A nanobody against the FilR1 middle domain-containing protein of Methanolobus

The starting design is a 119-residue nanobody that rests all three CDR loops and part of its framework against its target, the methanogenesis regulatory protein FilR1 middle domain-containing protein. Every structure and binding outcome here is computed rather than measured.

Target: MKKSLLDVIFASGKRKNTLLLLREGSQEMKVLLQSMDTTRQALLPQLKILEENYLITRYGDTYELTPISKLIVNEMAPFVETLKVLDSNMDFWGERDLRFIPPELLDRIRELDPYQINEPAISNIHELNRDFTETSASSKCMCAVTNIFHPNFMELFALWTGNKVKITMVISEDLYNKLKTQNRDDFQQLLDNEYIRFKLYSKPFDFVYFALNDRCLLITMLRKDGWYDNKELISFSRSAINWGRNLLEYYEHSSTPITSID

Starting binder: EVQLVESGGGVVQPGGSLRLSCAASGFAVDLWWLYWYRQAAGIERELIASILSERVRFYVDSVKGRFTISRDNSENTMYLQMNSLRAEDTGLYYCAALNFLGSLDELYWGQGTLVTVSS

The predicted pose of the binder on its target:
């Protein structure tokens, strides 16, 4: 019995990586050897297996995908990219409550790559991520969807608006009530600021906050057990920022502007 | 005047439980930031738990799953339920509170209540 295509492709790292490398077009043997840091003696038997299974064709010393393997690679490449995002931080992802992410963005989780999971020191638990605050000060805009304010947030708003950063804050009903009952005058000053816009999200919050500026995306998530463990995801990639912008739009769609406190 | 008064500390064996209370006056517990800190001998105070919102709690890894922070708005009191206590949980436990827009150097502190875990 011949082996399944699943075994042919994934049981050998060389066969898997050959197909992925040929996604970009035909490649010479020399390029394949260099890309996989291997020898002709080690690679050639694997290429013959792929050829015998109709997944590649050879012309001289050049290889290319067949039409059926192009179909397979179109499915396989996004899958492998998703595994890459999850693999290095599987304990983190396995413990997260991901319900705040709409299904269509969750299906695109690979777009967060590259990213980091930070665990700030306990002494810094009350501070907003320093990379985020500094990059916000040099950005055209900063946007957040949040269930909390951090201490010292009035100083951050002053810094950012002083640099003409446009600020959009989508806040929970709980946070809005605190602002209007405890800090009404200060909140009114923020509402009067030409650089600051607030919006009210009246539906339940199943996360702590996420924020983005021109240069990075910052996300803090709850664990499945409902607790916050002081872990944060940060990414500086353009694709992650774009993904975060789509997440912001999802929450903004269900939000109403706050133009006055009553 | 803002005041915080802790109670419920004591001596307990490993594996035991205690419930700490923090009675607040001068502000409403649902309208301020609320925290529990702990201080072992010779070490700086460390944050161990807080209420971030009505539904969101923070816990440090060393107490997660064993400690539960809660509040009772009608009693204006915050609580820390401590289960499965360990020797390293020994220390002074402080409740703390902050005006919602305050700076961290403006925290109000209780007097502390001693928890001793020993066999």
């Amino acid at each position: 019995m011949k082996k399944s295509l699943l075994d042919v492709i994934f049981a050998s790292g060389k066969r898997k990586n050959t197909l992925l490398l040929l996604r970009e077009g035909s490649q010479e043997m020399k390029v394949l050897l260099q890309s996989m840091d291997t020898t002709r003696q080690a690679l050639l038997p694997q290429l013959k297996i792929l050829e015998e299974n109709y997944l590649i064709t050879r012309y001289g010393d050049t290889y290319e995908l067949t039409p059926i393997s192009k179909l397979i690679v179109n499915e396989m490449a996004p899958f492998v990219e998703t595994l890459k995002v999850l693999d290095s931080n599987m304990d983190f992802w396995g413990e997260r409550d991901l319900r705040f992410i709409p299904p269509e963005l969750l299906d695109r989780i690979r777009e967060l790559d590259p990213y980091q999971i930070n665990e700030p020191a306990i002494s810094n638990i009350h501070e907003l991520n320093r990379d985020f605050t500094e990059t916000s000060a040099s950005s055209k805009c900063m946007c957040a969807v949040t269930n909390i304010f951090h201490p010292n947030f009035m100083e951050l708003f002053a810094l950012w608006t002083g640099n003409k950063v446009k600020i959009t804050m989508v806040i929970s009903e709980d946070l809005y009530n605190k602002l209007k009952t405890q800090n009404r005058d200060d909140f009114q000053q923020l509402l009067d600021n030409e650089y600051i816009r607030f919006k009210l999200y009246s539906k339940p919050f199943d996360f702590v906050y996420f924020a983005l500026n021109d240069r990075c995306l910052l996300i803090t998530m709850l664990r499945k057990d409902g607790w916050y463990d002081n872990k944060e995801l940060i990414s500086f990639s353009r694709s992650a920022i774009n993904w975060g912008r789509n997440l912001l739009e999802y929450y903004e769609h269900s939000s109403t502007p706050i133009t006055s406190i009553d | 005047e803002v005041q915080l008064v802790e109670s419920g500390g004591g001596v307990v064996q490993p594996g035991g439980s205690l419930r700490l209370s923090c009675a607040a006056s001068g502000f409403a517990v649902d309208l301020w930031w609320l925290y529990w800190y702990r201080q072992a001998a010779g070490i700086e105070r460390e944050l161990i738990a807080s209420i971030l919102s009505e539904r969101v709690r923070f816990y440090v890894d060393s107490v997660k799953g064993r400690f539960t922070i809660s509040r009772d708005n009608s009693e204006n009191t915050m609580y820390l339920q401590m289960n499965s206590l360990r020797a390293e949980d020994t220390g002074l436990y402080y409740c703390a509170a902050l005006n919602f827009l305050g700076s961290l150097d403006e925290l109000y502190w209780g007097q502390g209540t001693l928890v001793t875990v020993s066999s």

Numbering is sequential along each chain, without an antibody scheme. CDR1 lies against target Ile148, Phe149 and Gln182, while CDR2 reaches target Asp206, Trp227 and Tyr228. CDR3 covers a largely nonpolar patch around target Phe149 and Leu179. Each mutant is made from the baseline, the best design so far.

The first swap, p.Arg55Trp, replaces an arginine that forms a salt bridge with target Asp206 and a hydrogen bond to the backbone of target Phe205. The predicted complex is looser than the baseline's. No reliable pose emerges, plausibly because tryptophan cannot reproduce the charge pairing.

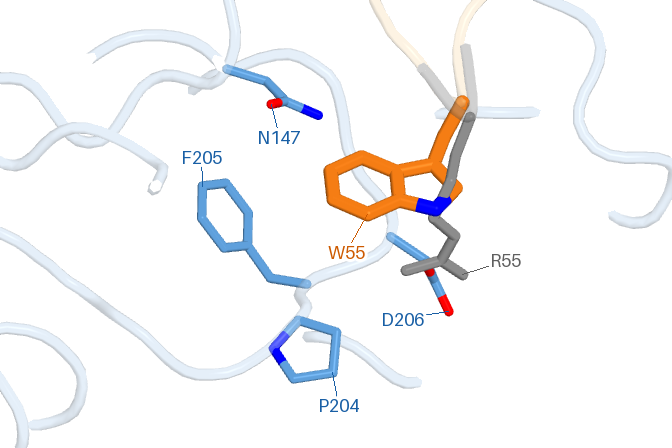
The p.Arg55Trp swap near target Phe205 and Asp206, with the old side chain gray, the new one orange and target residues blue. Here and below, any dashes link polar atoms that lie close in one sampled model; a bond that most other predictions lack is treated as absent in the text.

In p.Leu31Thr/p.Leu101Lys, the first leucine touches target Gln182, and the second target Phe149, Met154, Leu179, Asn183 and Asp186. Predicted affinity sinks below the baseline. The binder cannot be placed with confidence; a charge in the nonpolar patch may be responsible, though the swaps are not separated.

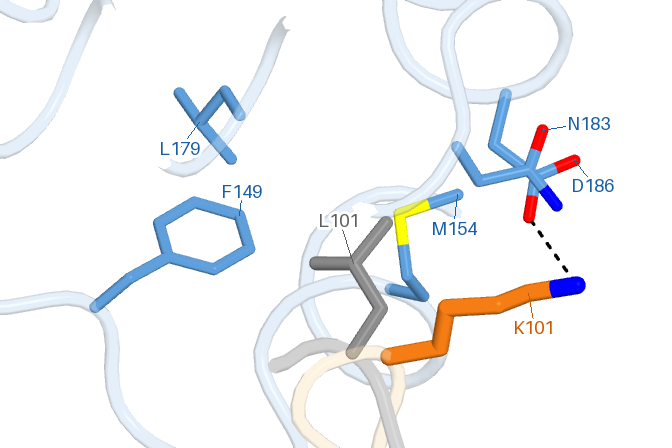
The p.Leu101Lys swap among target Phe149, Met154 and Leu179.

The swap p.Leu31Ile changes only the leucine against target Gln182. All told, this mutant is predicted to bind about as well as the baseline and is not kept. Isoleucine preserves the contact, suggesting that either branching pattern fits.

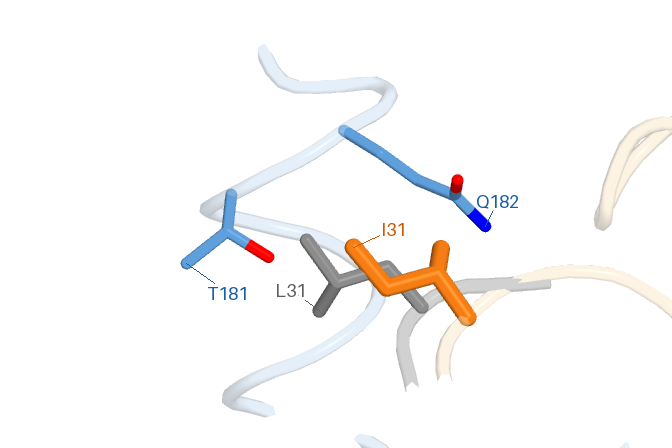
The p.Leu31Ile swap beside target Thr181 and Gln182.

The mutant p.Asp30Arg/p.Phe100Pro alters an aspartate grazing target Lys178 and a ring lying against target Phe149, Leu175, Lys178 and Leu179. Should the binder carry both, its affinity is expected to fall. The pose is uncertain. Proline may distort CDR3, or arginine may repel the target lysine.

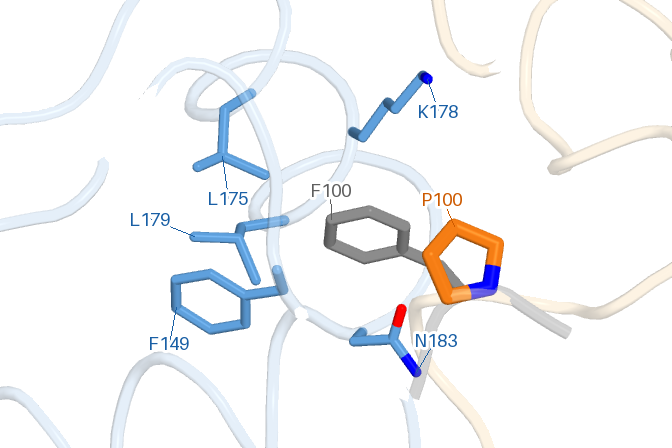
The p.Phe100Pro swap, overlaid on the baseline pose, near target Phe149, Leu175 and Lys178.

With p.Arg57Ile, the outgoing arginine shares a backbone-to-backbone hydrogen bond with target Tyr228. The modelled complex is about as tight as before, so the baseline stays. Isoleucine leans on target Trp227 instead, and binder Trp33 and Leu52 gain contacts while binder Val56 leaves target Leu222, apparently an even trade.

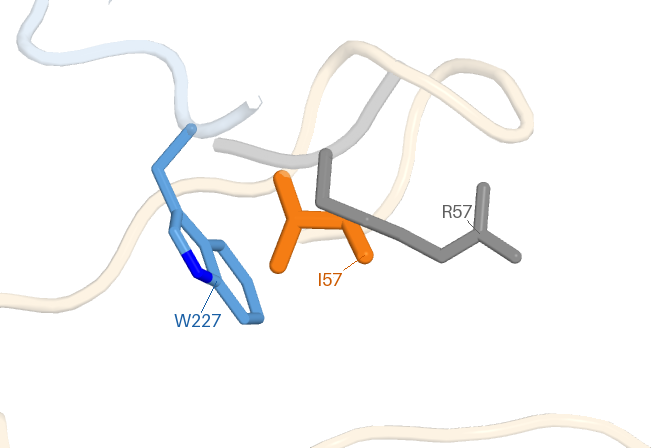
The p.Arg57Ile swap beside target Trp227.

The swap p.Leu101Thr shortens the leucine lying among target Phe149, Met154 and Leu179. Predicted affinity stays level, and the baseline is unchanged. Threonine meets target Phe153 and Asn183. New packing on target Ile122 may offset hydrogen bonds lost by binder Asn99 and Ser103.

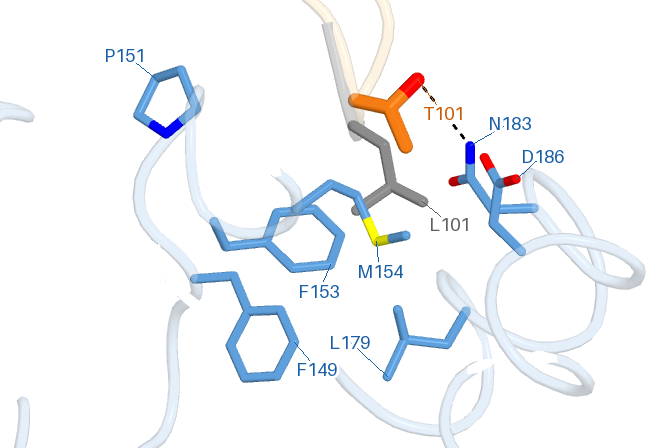
The p.Leu101Thr swap near target Phe153, Met154 and Asn183.

In p.Leu52Asp, a leucine resting on target Tyr228 becomes an acid. Overall, the mutant is predicted to bind more weakly. It finds no dependable pose, perhaps because burying a carboxylate strips away its water without compensation.

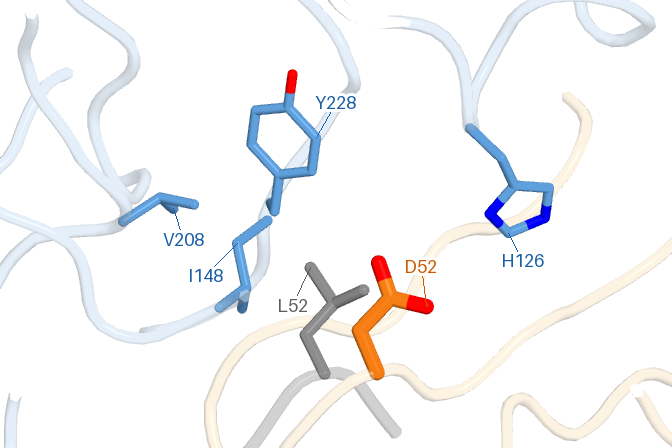
The p.Leu52Asp swap among target His126, Ile148, Val208 and Tyr228.

The pair p.Leu101Asn/p.Leu104Glu replaces the leucine by target Met154 and Leu179 and another touching target His126 and Pro151. With both swaps, affinity is expected to fall. The binder's placement is unresolved. Since position 101 tolerates polar threonine, glutamate's charge is a reasonable suspect, but asparagine may also contribute.

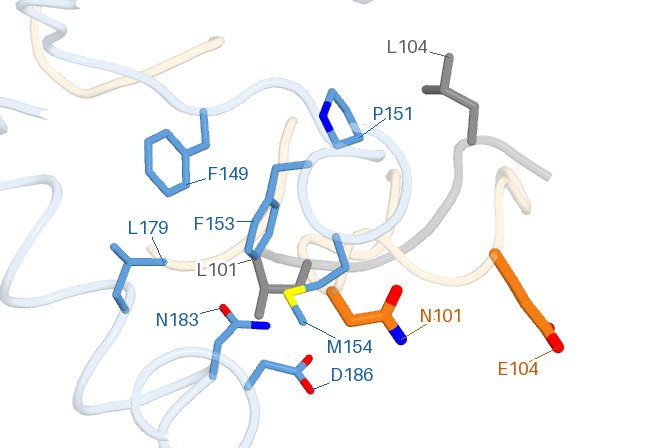
The p.Leu101Asn/p.Leu104Glu swaps with target Phe149, Pro151 and Met154.

In p.Trp33Tyr/p.Arg57Ile, the tryptophan lies on target Ile148 and Phe149, and the arginine's backbone bonds to target Tyr228. The predicted complex is far tighter, and this mutant becomes the baseline. Binder Tyr33 hydrogen-bonds to the backbone of target Phe149, binder Ile57 touches target Trp227, and binder Ser50 gains a hydrogen bond to target His126. Because p.Arg57Ile alone changes little, the gain probably depends on tyrosine, whose smaller ring brings a hydroxyl to the target backbone.

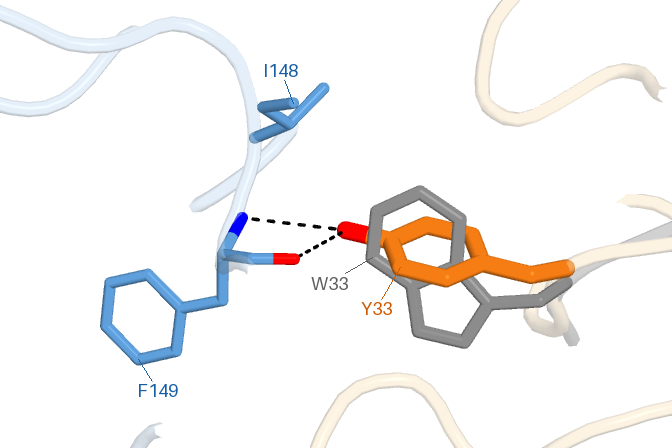
The p.Trp33Tyr swap beside target Ile148 and Phe149.

The mutant p.Asp30Glu/p.Ile57Tyr enlarges the aspartate skimming target Lys178 and the isoleucine on target Trp227. Its computed affinity drops below the baseline. Both new residues keep those contacts, which leaves the decline unexplained locally, although binder Ser50 loses its hydrogen bond and binder Glu54 nears the like-charged target Asp174.

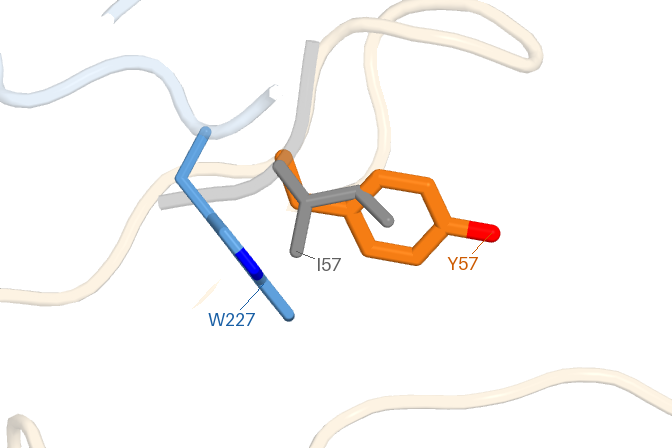
The p.Ile57Tyr swap beside target Trp227.

The pair p.Tyr35Ala/p.Asn99Leu removes a ring brushing target His126 and an amide hydrogen-bonded to target Asn183. All told, predicted binding is weaker. Alanine makes no lasting contact, leucine only grazes target Gln182, and the bond from binder Ser50 disappears. Lost hydrogen bonding may be the cost, with neither swap singled out.

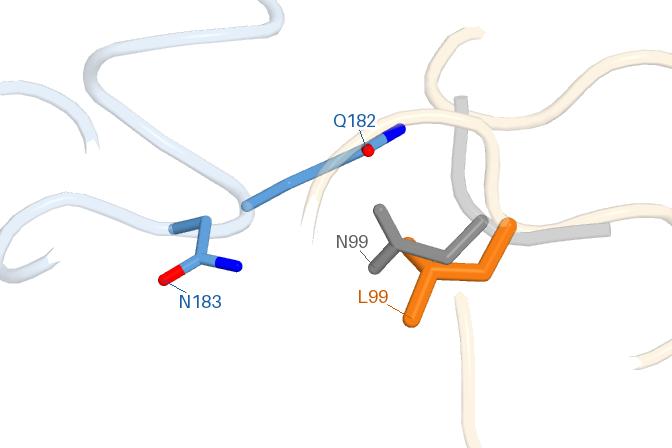
The p.Asn99Leu swap near target Gln182 and Asn183.

The swap p.Leu52Gln changes a leucine that now sits against target His126 and Ile148. Should the binder carry it, affinity is expected to fall steeply. Glutamine scarcely reaches either residue, and binder Ser50 again loses its bond. Together with the aspartate result, this suggests that the site needs nonpolar packing.

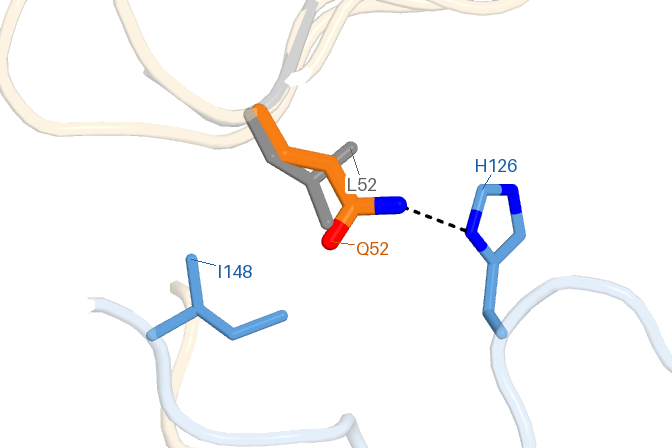
The p.Leu52Gln swap beside target His126 and Ile148.

In p.Leu104Pro, the outgoing leucine contacts target Glu127 and Pro151. The modelled complex is tighter, making this the new baseline. Proline rests on target Pro151 and Asn152, while binder Leu31 and Val56 gain packing on target Thr181 and Ile148, respectively. The ring may stiffen CDR3 in a useful shape while staying nonpolar.

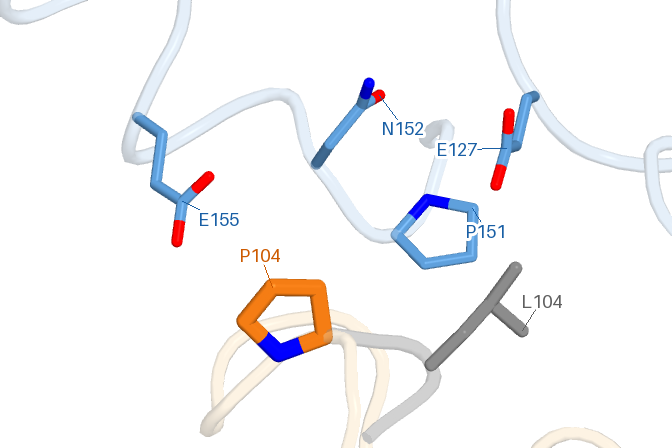
The p.Leu104Pro swap near target Glu127, Pro151 and Asn152.

The swap p.Phe100Val removes the ring against target Phe149, Leu175, Lys178 and Leu179. Predicted affinity rises above the baseline, and the swap is kept. Valine touches only target Lys178, which gains a backbone hydrogen bond with binder Leu52, while binder Arg55 and Val56 regain packing. A smaller residue may let CDR2 settle closer, without proline's backbone constraints.

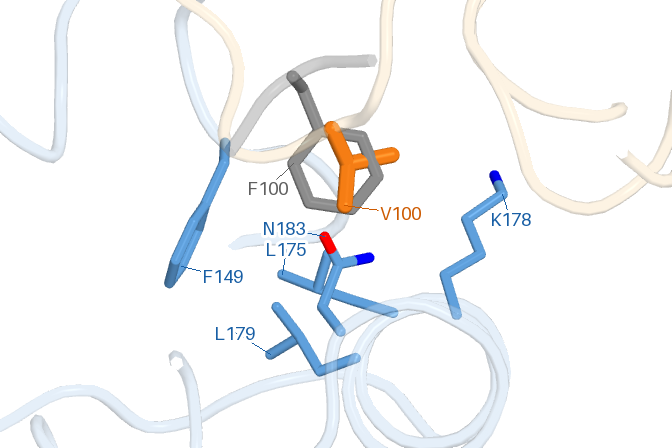
The p.Phe100Val swap near target Phe149, Lys178 and Leu179.

The swap p.Ile57Arg restores arginine where isoleucine now just brushes target Tyr228. Overall, predicted binding is about the same, so isoleucine stays. The backbone bond to target Tyr228 returns, while binder Leu47 loses touch with target Ile122. Again the two residues appear interchangeable.

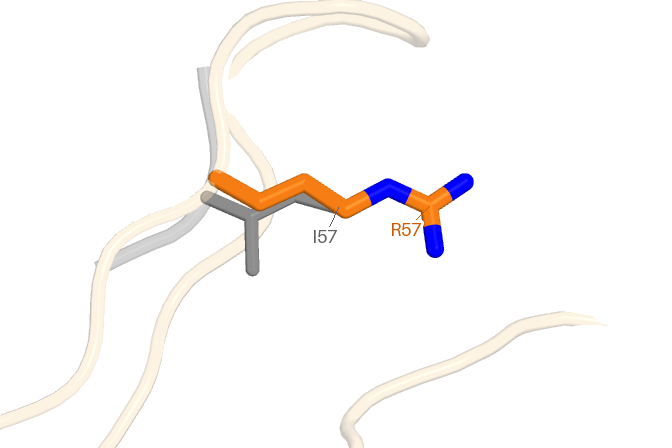
The p.Ile57Arg swap, with no target residue close enough to draw.

The best design is p.Trp33Tyr/p.Arg57Ile/p.Phe100Val/p.Leu104Pro, which has a confidently modelled interface and is predicted to bind far more tightly than the start.

Final binder: EVQLVESGGGVVQPGGSLRLSCAASGFAVDLWYLYWYRQAAGIERELIASILSERVIFYVDSVKGRFTISRDNSENTMYLQMNSLRAEDTGLYYCAALNVLGSPDELYWGQGTLVTVSS

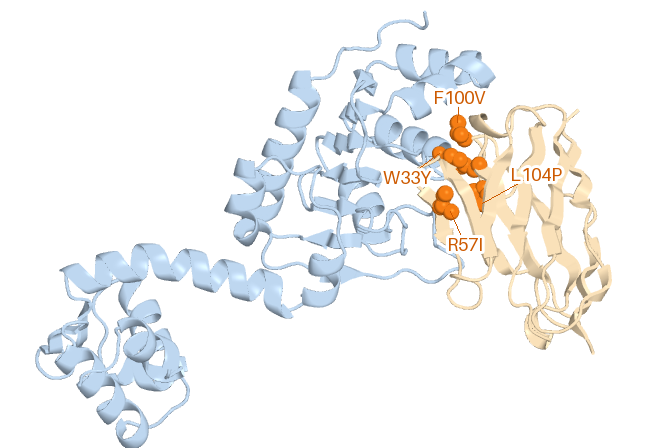
The final complex, with the target pale blue, the binder pale orange and side chains that differ from the start as orange spheres.

Against this target, the predictions favor a binder with tyrosine at 33 to bond to the backbone of target Phe149, leucine at 52 against target His126 and Ile148, and arginine at 55 to pair with target Asp206. Binder Phe58 and Tyr59, never varied, add aromatic packing around target Ile125 and Trp227. In CDR3 the predictions favor compact valine at 100 and proline at 104, alongside a hydrogen-bonding asparagine at 99 and leucine at 101, where threonine also appears tolerable. Binder position 31 accepts leucine or isoleucine, and 57 isoleucine or arginine.

The clearest things to avoid are polar or acidic side chains at 52 and tryptophan at 55. Paired swaps cast less certain doubt on proline at 100, charges at 101 or 104, tyrosine at 57, and the loss of binder Tyr35 or Asn99.